The target was an anti-sigma factor antagonist from Streptosporangiaceae. Its site was a largely hydrophobic surface of helices and loops with charged residues at the edges.

Target sequence: MVPALNVRTWRDDSCTVIKAEGELDMASAPRFRAAIDEVLDPPGRPCLVMDLTEVPFCDSVGLGVLVGTLARVRDARGRLVLVTAPGMITHLLTITNLDRHFETCGSLHEALATFDAAA

Starting minibinder, 73 residues: MSIIDQIKELLEKYKDSPNESYEERMEILLQGKDEAEKEAREFFRFIRENFPDVNLKALLEIILPFLEREKNQ

The predicted pose of the binder on its target:
């Protein structure tokens, strides 16, 4: 069995968490976008936490999904937090100077705590 | 001239140049009308409009391998 991107989505209080595991690239991006669409297509102000700590590979297509999601969340006046580990995603964001636009945390616990404090 | 060839030429000619030099050349790259390259141009236009502080050299460098794979498929 060839590993694919596994995507889980659930509610945690006022936020929706999307957790991805595997490689984020052209082959897997449609799965990831579908999960994002389910969160963002309904009207409202989304609160989205994307746990990417188990995504060791990301290319330009994956980066495109991340920046596109940020723009959609901003347009809806929502909030997006990325949970990242040091690796390809943080590298791509840093070298492109896009990291300053994303709110990031090192763990899901930290990310969810920031929403509780802000409430 | 394909968007791939334009990106390669830009990266080679301006590899030691500041980001501002890439800004001037991006407008030329975005003026192409080839339908096969529309998604790439829309992506670059989207990034410039929403994230004007992006490192354009790095962005071009990471997207080039993806575009080359698309062409070979």

Binder helix 3 lay along target G64, V67, G68 and A71, the following loop met the target's I95–H101 stretch, and helix 4 reached target L92, V61 and M26. Each variant was compared with its parent, the best design up to that point. All structures and binding outcomes came from computation, not experiment.

Variant 1 was I47T/E70Q. Binder I47, in helix 3, had touched target V67, and E70, in helix 4, target M26. The pair was predicted to strengthen binding greatly and was carried forward. T47 reached target L98 as well as V67, while Q70 only grazed M26. Binder E39 gained target M26 and F43 gained S60 and L63, though binder I63 loosened from S60. The smaller threonine may have let helix 3 settle, or glutamine may have eased repulsion from target D59.

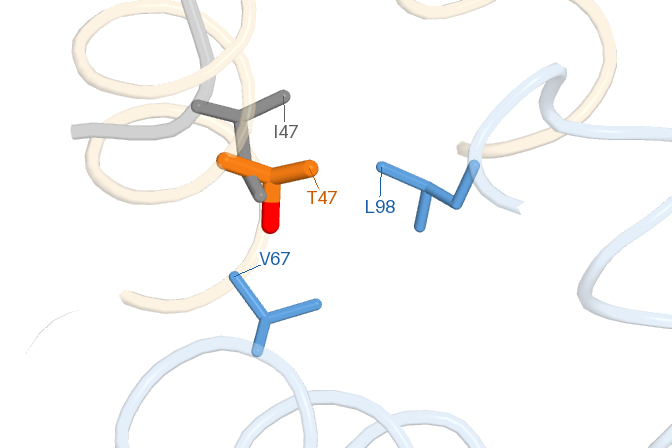
I47T beside target V67 and L98, with the old side chain gray, the new one orange and target residues blue. Dashes in these pictures mark polar contacts in a single prediction; the text goes by what most predictions agree on, which may be fewer bonds.

Variant 2, M26S/I63Q, changed the binder's own M26, outside the interface, and I63, which grazed target S60. The modelled interaction got much weaker. Q63 hydrogen-bonded to S60, but binder I62 lost target I95, and R69 moved its salt bridge from target D59 to D25. Either polar replacement may have loosened the binder's core.

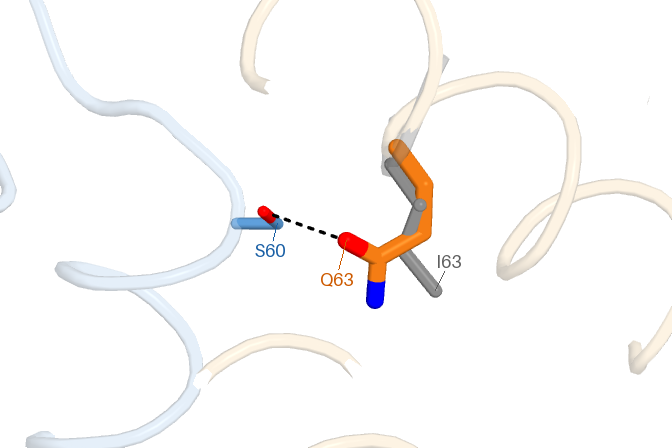
I63Q beside target S60.

In variant 3, T47V/A58W, binder T47 had met target V67 and L98, and A58 had rested against I95 and T96. These changes were predicted to be very damaging. The binder could not be placed reliably, so new contacts were unknown. Tryptophan plausibly overfilled a space suited to alanine, though losing threonine's hydroxyl could also have mattered.

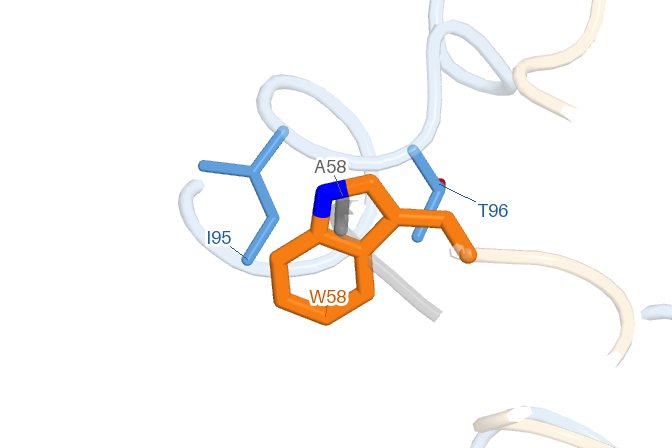
A58W with target I95 and T96.

Variant 4, D5E/R48K, altered residues in binder helices 1 and 3 that made no lasting contact with the target. It was predicted to be advantageous and became the parent, retaining I47T/E70Q. Both changes preserved charge and neither new residue engaged the target, so the contacts did not explain the gain.

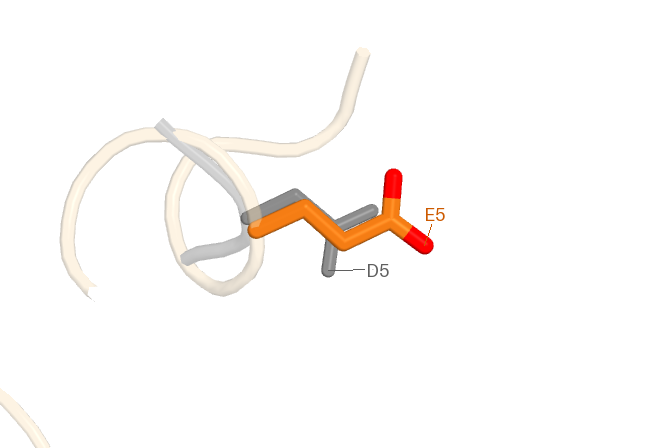
D5E, with no target residue near enough to draw.

Variant 5 carried E35A/E39H in helix 3, where both binder glutamates had touched target M26, and E39 also V61. Binding was predicted to weaken. H39 lay against target S60 and V61 and hydrogen-bonded to S60, while A35 only brushed M26 and binder F66 lost target D59. Reduced cover over the methionine may have outweighed the new bond.

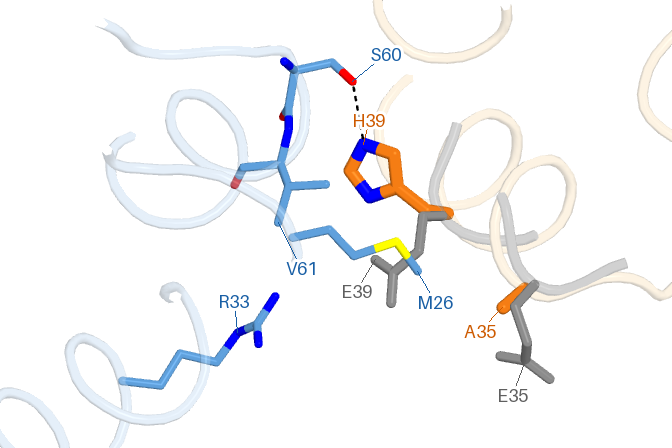
E35A/E39H near target M26, R33, S60 and V61.

Variant 6 was A36F/F43A. Binder A36 had skimmed target M26, and F43 had covered S60, L63 and G64. The modelled interaction became far weaker. F36 reached M26, but A43 left the interface, and binder E39, I62 and F66 lost contacts. Glycine leaves room for a flat ring to lie against a helix, and a ring added elsewhere probably could not replace that fit.

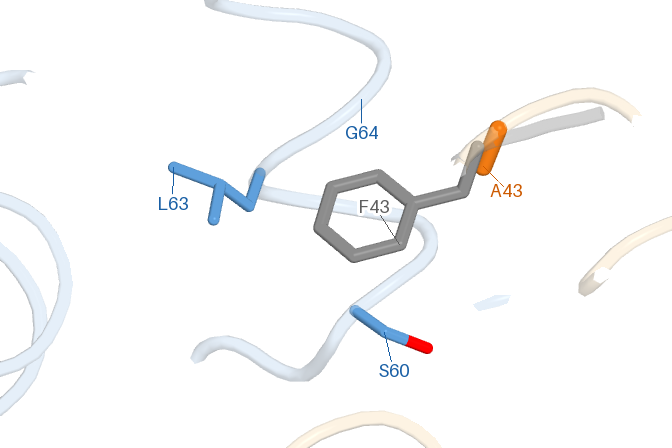
F43A facing target S60, L63 and G64.

Variant 7, F51S/V54T, changed the binder loop, where F51 had contacted target V67, L70, L98 and H101, and V54 had met T96 and L98. It was predicted to weaken binding severely. No dependable bound arrangement emerged, possibly because small hydroxyl-bearing residues covered this hydrophobic patch poorly.

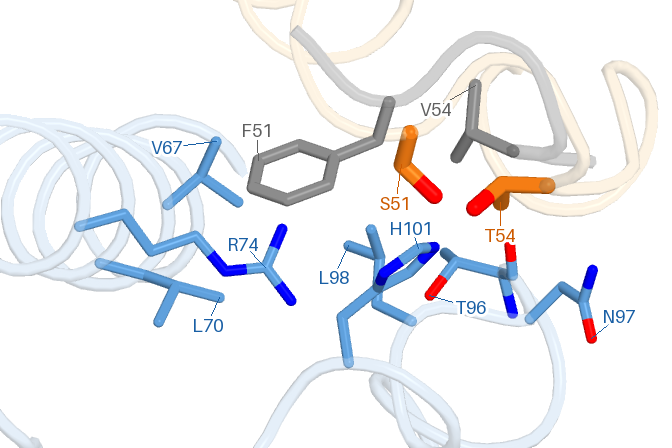
F51S/V54T laid onto the parent's pose, near target V67, L70, T96, L98 and H101.

In variant 8, E35F/F51H, binder E35 had touched target M26, and F51 the patch around V67 and L98. The pair was predicted to be highly damaging. F35 met target P30, H51 held no stable contact, and binder E39 and T47 lost target M26 and V67, respectively. Histidine, although aromatic, may have been too polar here.

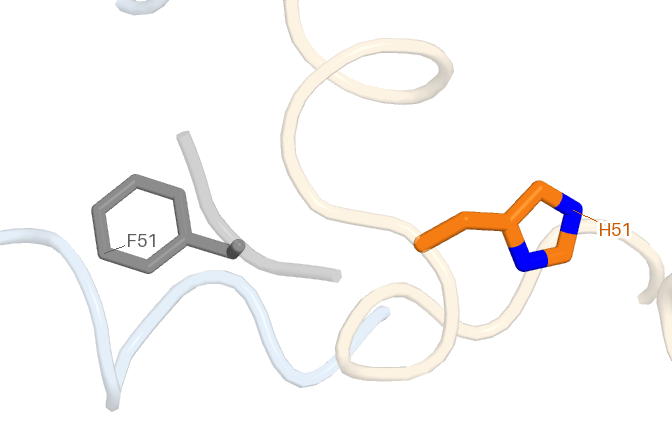
F51H with the parent laid onto the variant's pose and no target residue near enough to draw.

Variant 9 combined A36L/D53E. Binder A36 had grazed target M26, while D53 had made a salt bridge to R100, a hydrogen bond to H101 and a backbone hydrogen bond to N97. Predicted binding weakened sharply. L36 contacted M26, but E53 kept only the salt bridge, and binder E39 lost target V61. The longer acid may have fitted less well, or leucine may have shifted helix 3.

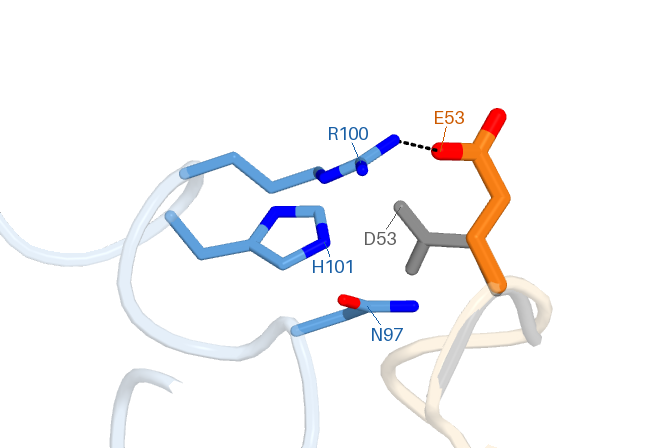
D53E with target N97, R100 and H101.

Variant 10 was N55F/A58L. Binder N55 had hydrogen-bonded to the backbone of target I95 and T96, and A58 had sat against both. The changes were predicted to be severely damaging. The complex had no trustworthy placement, perhaps because bulky side chains prevented the close approach that those bonds required.

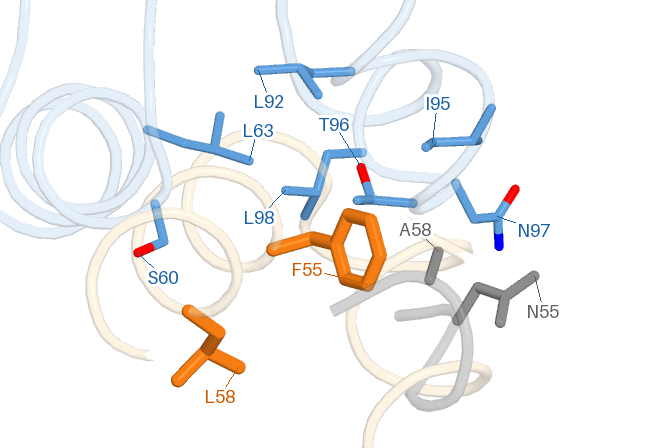
N55F/A58L laid onto the parent's pose, near target L92, I95, T96 and N97.

In variant 11, V54H/A58T, binder V54 had touched target T96 and L98, and A58 had touched I95 and T96. Binding was predicted to weaken greatly. The binder's position was uncertain, and a likely cause was extra size and polarity in a tight space.

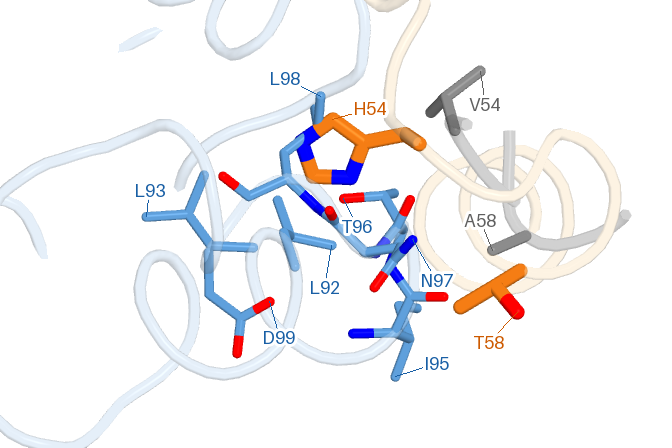
V54H/A58T laid onto the parent's pose, near target I95, T96 and L98.

Variant 12, L59F/Q70N, changed helix 4, where binder L59 had met target T96 and Q70 had skimmed M26. The modelled interaction got much weaker. F59 only brushed T96, although N70 settled against M26 and binder E39 gained a salt bridge to target R33. The rigid ring may have fitted poorly in leucine's place.

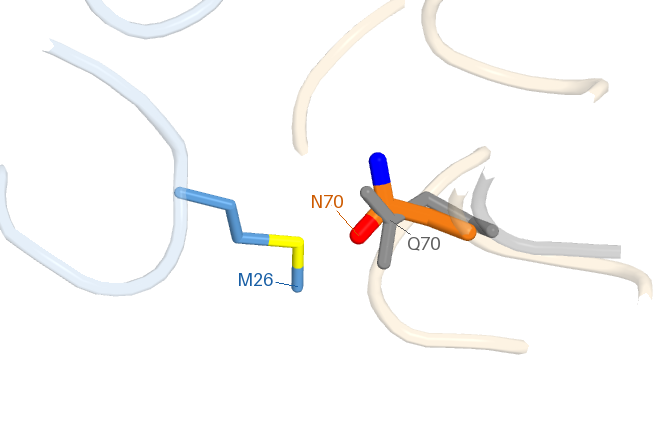
Q70N beside target M26.

Variant 13 was N55S/F66R. Binder N55 had bonded to the backbone of target I95 and T96, and F66 had covered M26, D59 and V61. It was predicted to be very damaging. S55 kept the backbone bond to T96 but lost the bond to I95, R66 retained only M26, and binder L59 lost T96. Serine was probably too short, and arginine a poor substitute for a nonpolar ring.

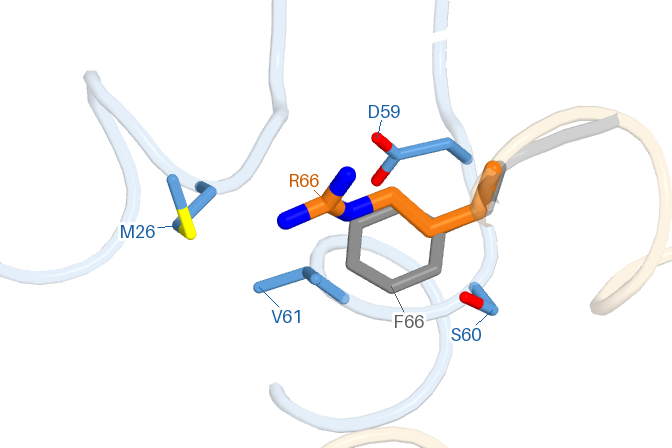
F66R near target M26, D59, S60 and V61.

In variant 14, F46I/I63T, binder F46 had spanned target V67, G68 and A71, and I63 had grazed S60. Predicted binding weakened. I46 kept only G68, T63 still grazed S60, and binder N50 picked up A71 while I62 and F66 lost contacts. Isoleucine seemingly lacked the breadth to cover this helix face.

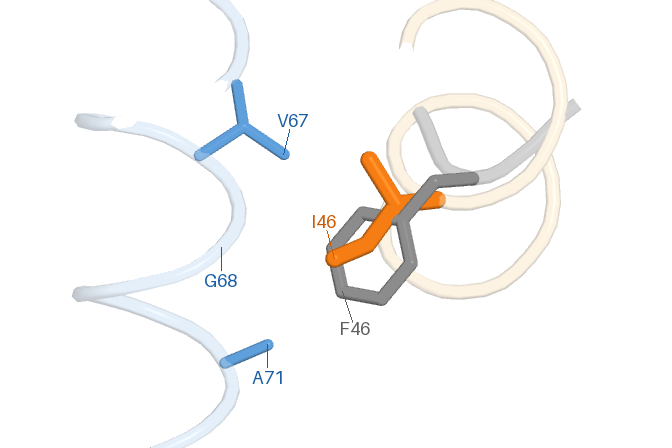
F46I facing target V67, G68 and A71.

Variant 15 carried E39H/T47L. Binder E39 had touched target M26 and V61, and T47 had touched V67 and L98. The modelled interaction became far weaker. H39 hydrogen-bonded to target S60 and the V61 backbone, and L47 kept threonine's partners, but binder F46 lost target A71 and F66 lost D59. Either replacement may have nudged helix 3 out of position.

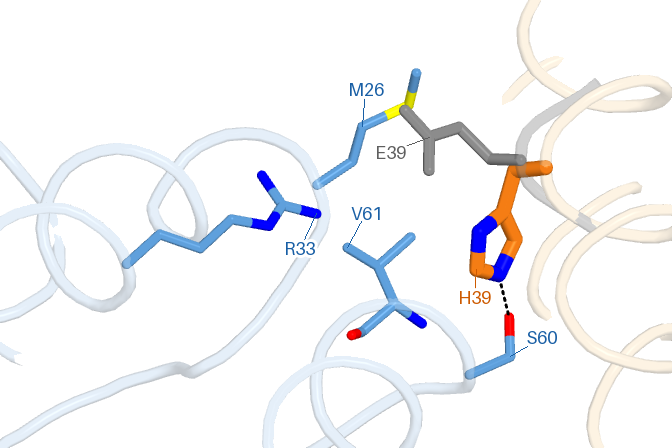
E39H near target M26, R33, S60 and V61.

Variant 16 was D53E/V54A. Binder D53 had engaged target N97, R100 and H101, and V54 had met T96 and L98. The pair was predicted to be damaging. E53 kept its hydrogen bonds but lost the salt bridge, and A54 scarcely reached valine's partners. As in variant 9, glutamate preserved only part of aspartate's network, suggesting that length mattered alongside charge.

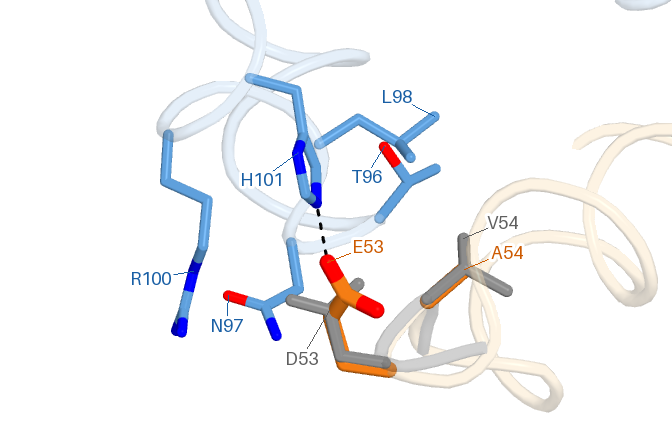
D53E/V54A with target T96, N97, L98, R100 and H101.

Variant 17, K33P/V54I, changed binder K33, a loop residue outside the interface, and V54, which lay against target T96 and L98. It was predicted to weaken binding greatly. I54 kept both partners, though binder T47 lost L98. That small difference hardly explained the result, and proline may instead have strained its loop.

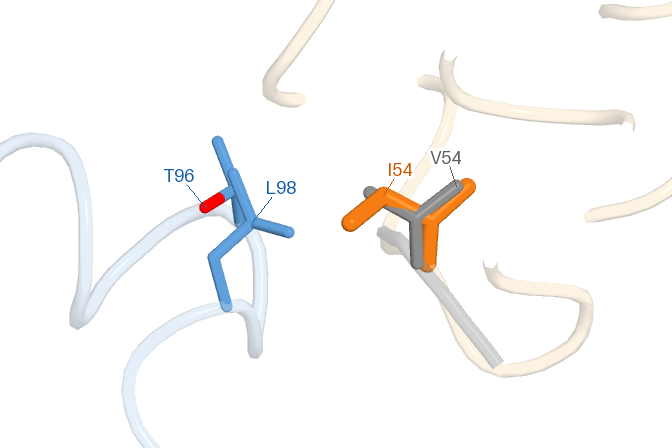
V54I beside target T96 and L98.

In variant 18, T47A/Q70E, binder T47 had contacted target V67 and L98, and Q70 had brushed M26. The modelled interaction got weaker. A47 lost touch with the target, and E70 met M26 but sat near the like charge of target D59. Lost packing and repulsion plausibly outweighed a new salt bridge from binder E39 to target R33.

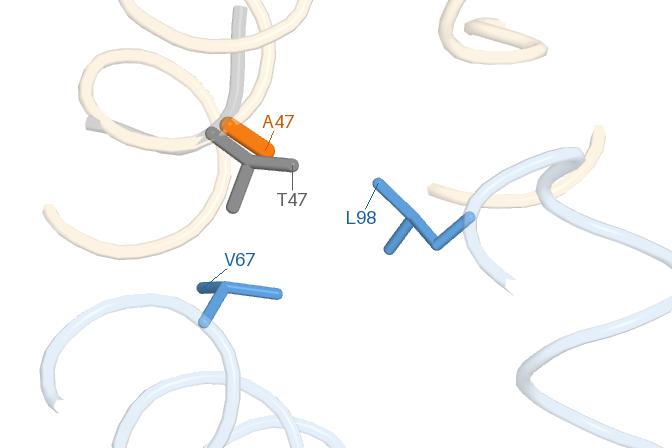
T47A beside target V67 and L98.

Variant 19 was I62L/I63K. Binder I62 had touched target S60, L92 and I95, and I63 had skimmed S60. The changes were predicted to be highly damaging. K63 hydrogen-bonded to S60, but binder L62 and F43 lost that serine, and E39 lost target M26 and V61. Lysine may have displaced its neighbours, or leucine's different branching may have fitted poorly.

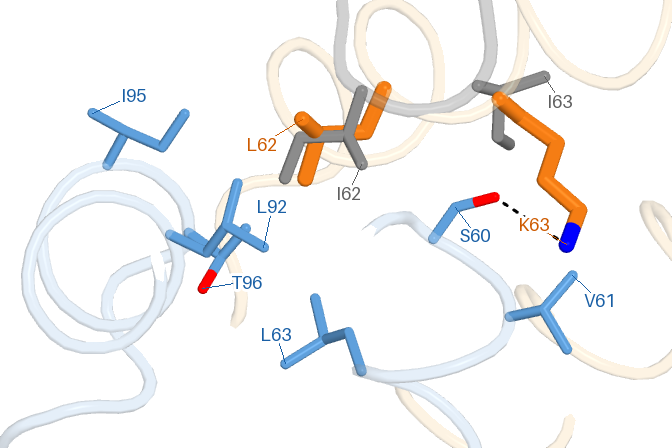
I62L/I63K near target S60, V61, L92 and I95.

The best design overall was variant 4, carrying D5E/I47T/R48K/E70Q. It was predicted to bind much more strongly than the starting design, and its interface was modelled with confidence.

Final sequence: MSIIEQIKELLEKYKDSPNESYEERMEILLQGKDEAEKEAREFFRFTKENFPDVNLKALLEIILPFLERQKNQ

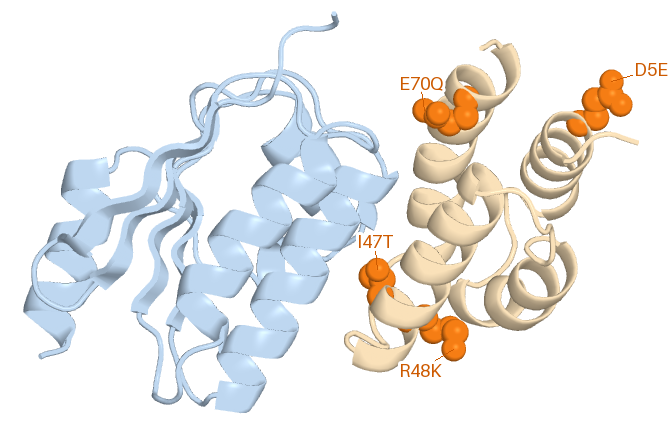
The final complex, with the target pale blue, the binder pale orange and side chains that differ from the start as orange spheres.

Because changes came in pairs, preferences at single positions remained inferences. The predictions favored broad nonpolar rings at binder F43 and F46 over target G64 and G68, at F51 against target V67, L70 and L98, and at F66 against target M26 and V61. In the binder loop they favored a short acid, D53, facing target R100 and H101, a compact hydrophobic V54, and the N55 amide reaching the target backbone. A small A58 and aliphatic L59 and I62 suited target L92, I95 and T96. Binder T47 together with a neutral Q70 gave the largest predicted gain, and keeping E35 and E39 over target M26 was also favored.

The predictions argued against removing those rings, adding bulk around binder positions 54, 55 and 58, and placing an acid at position 70 near target D59. They also disfavored every variant that gained a hydrogen bond to target S60 from binder position 39 or 63, each of which gave up packing elsewhere.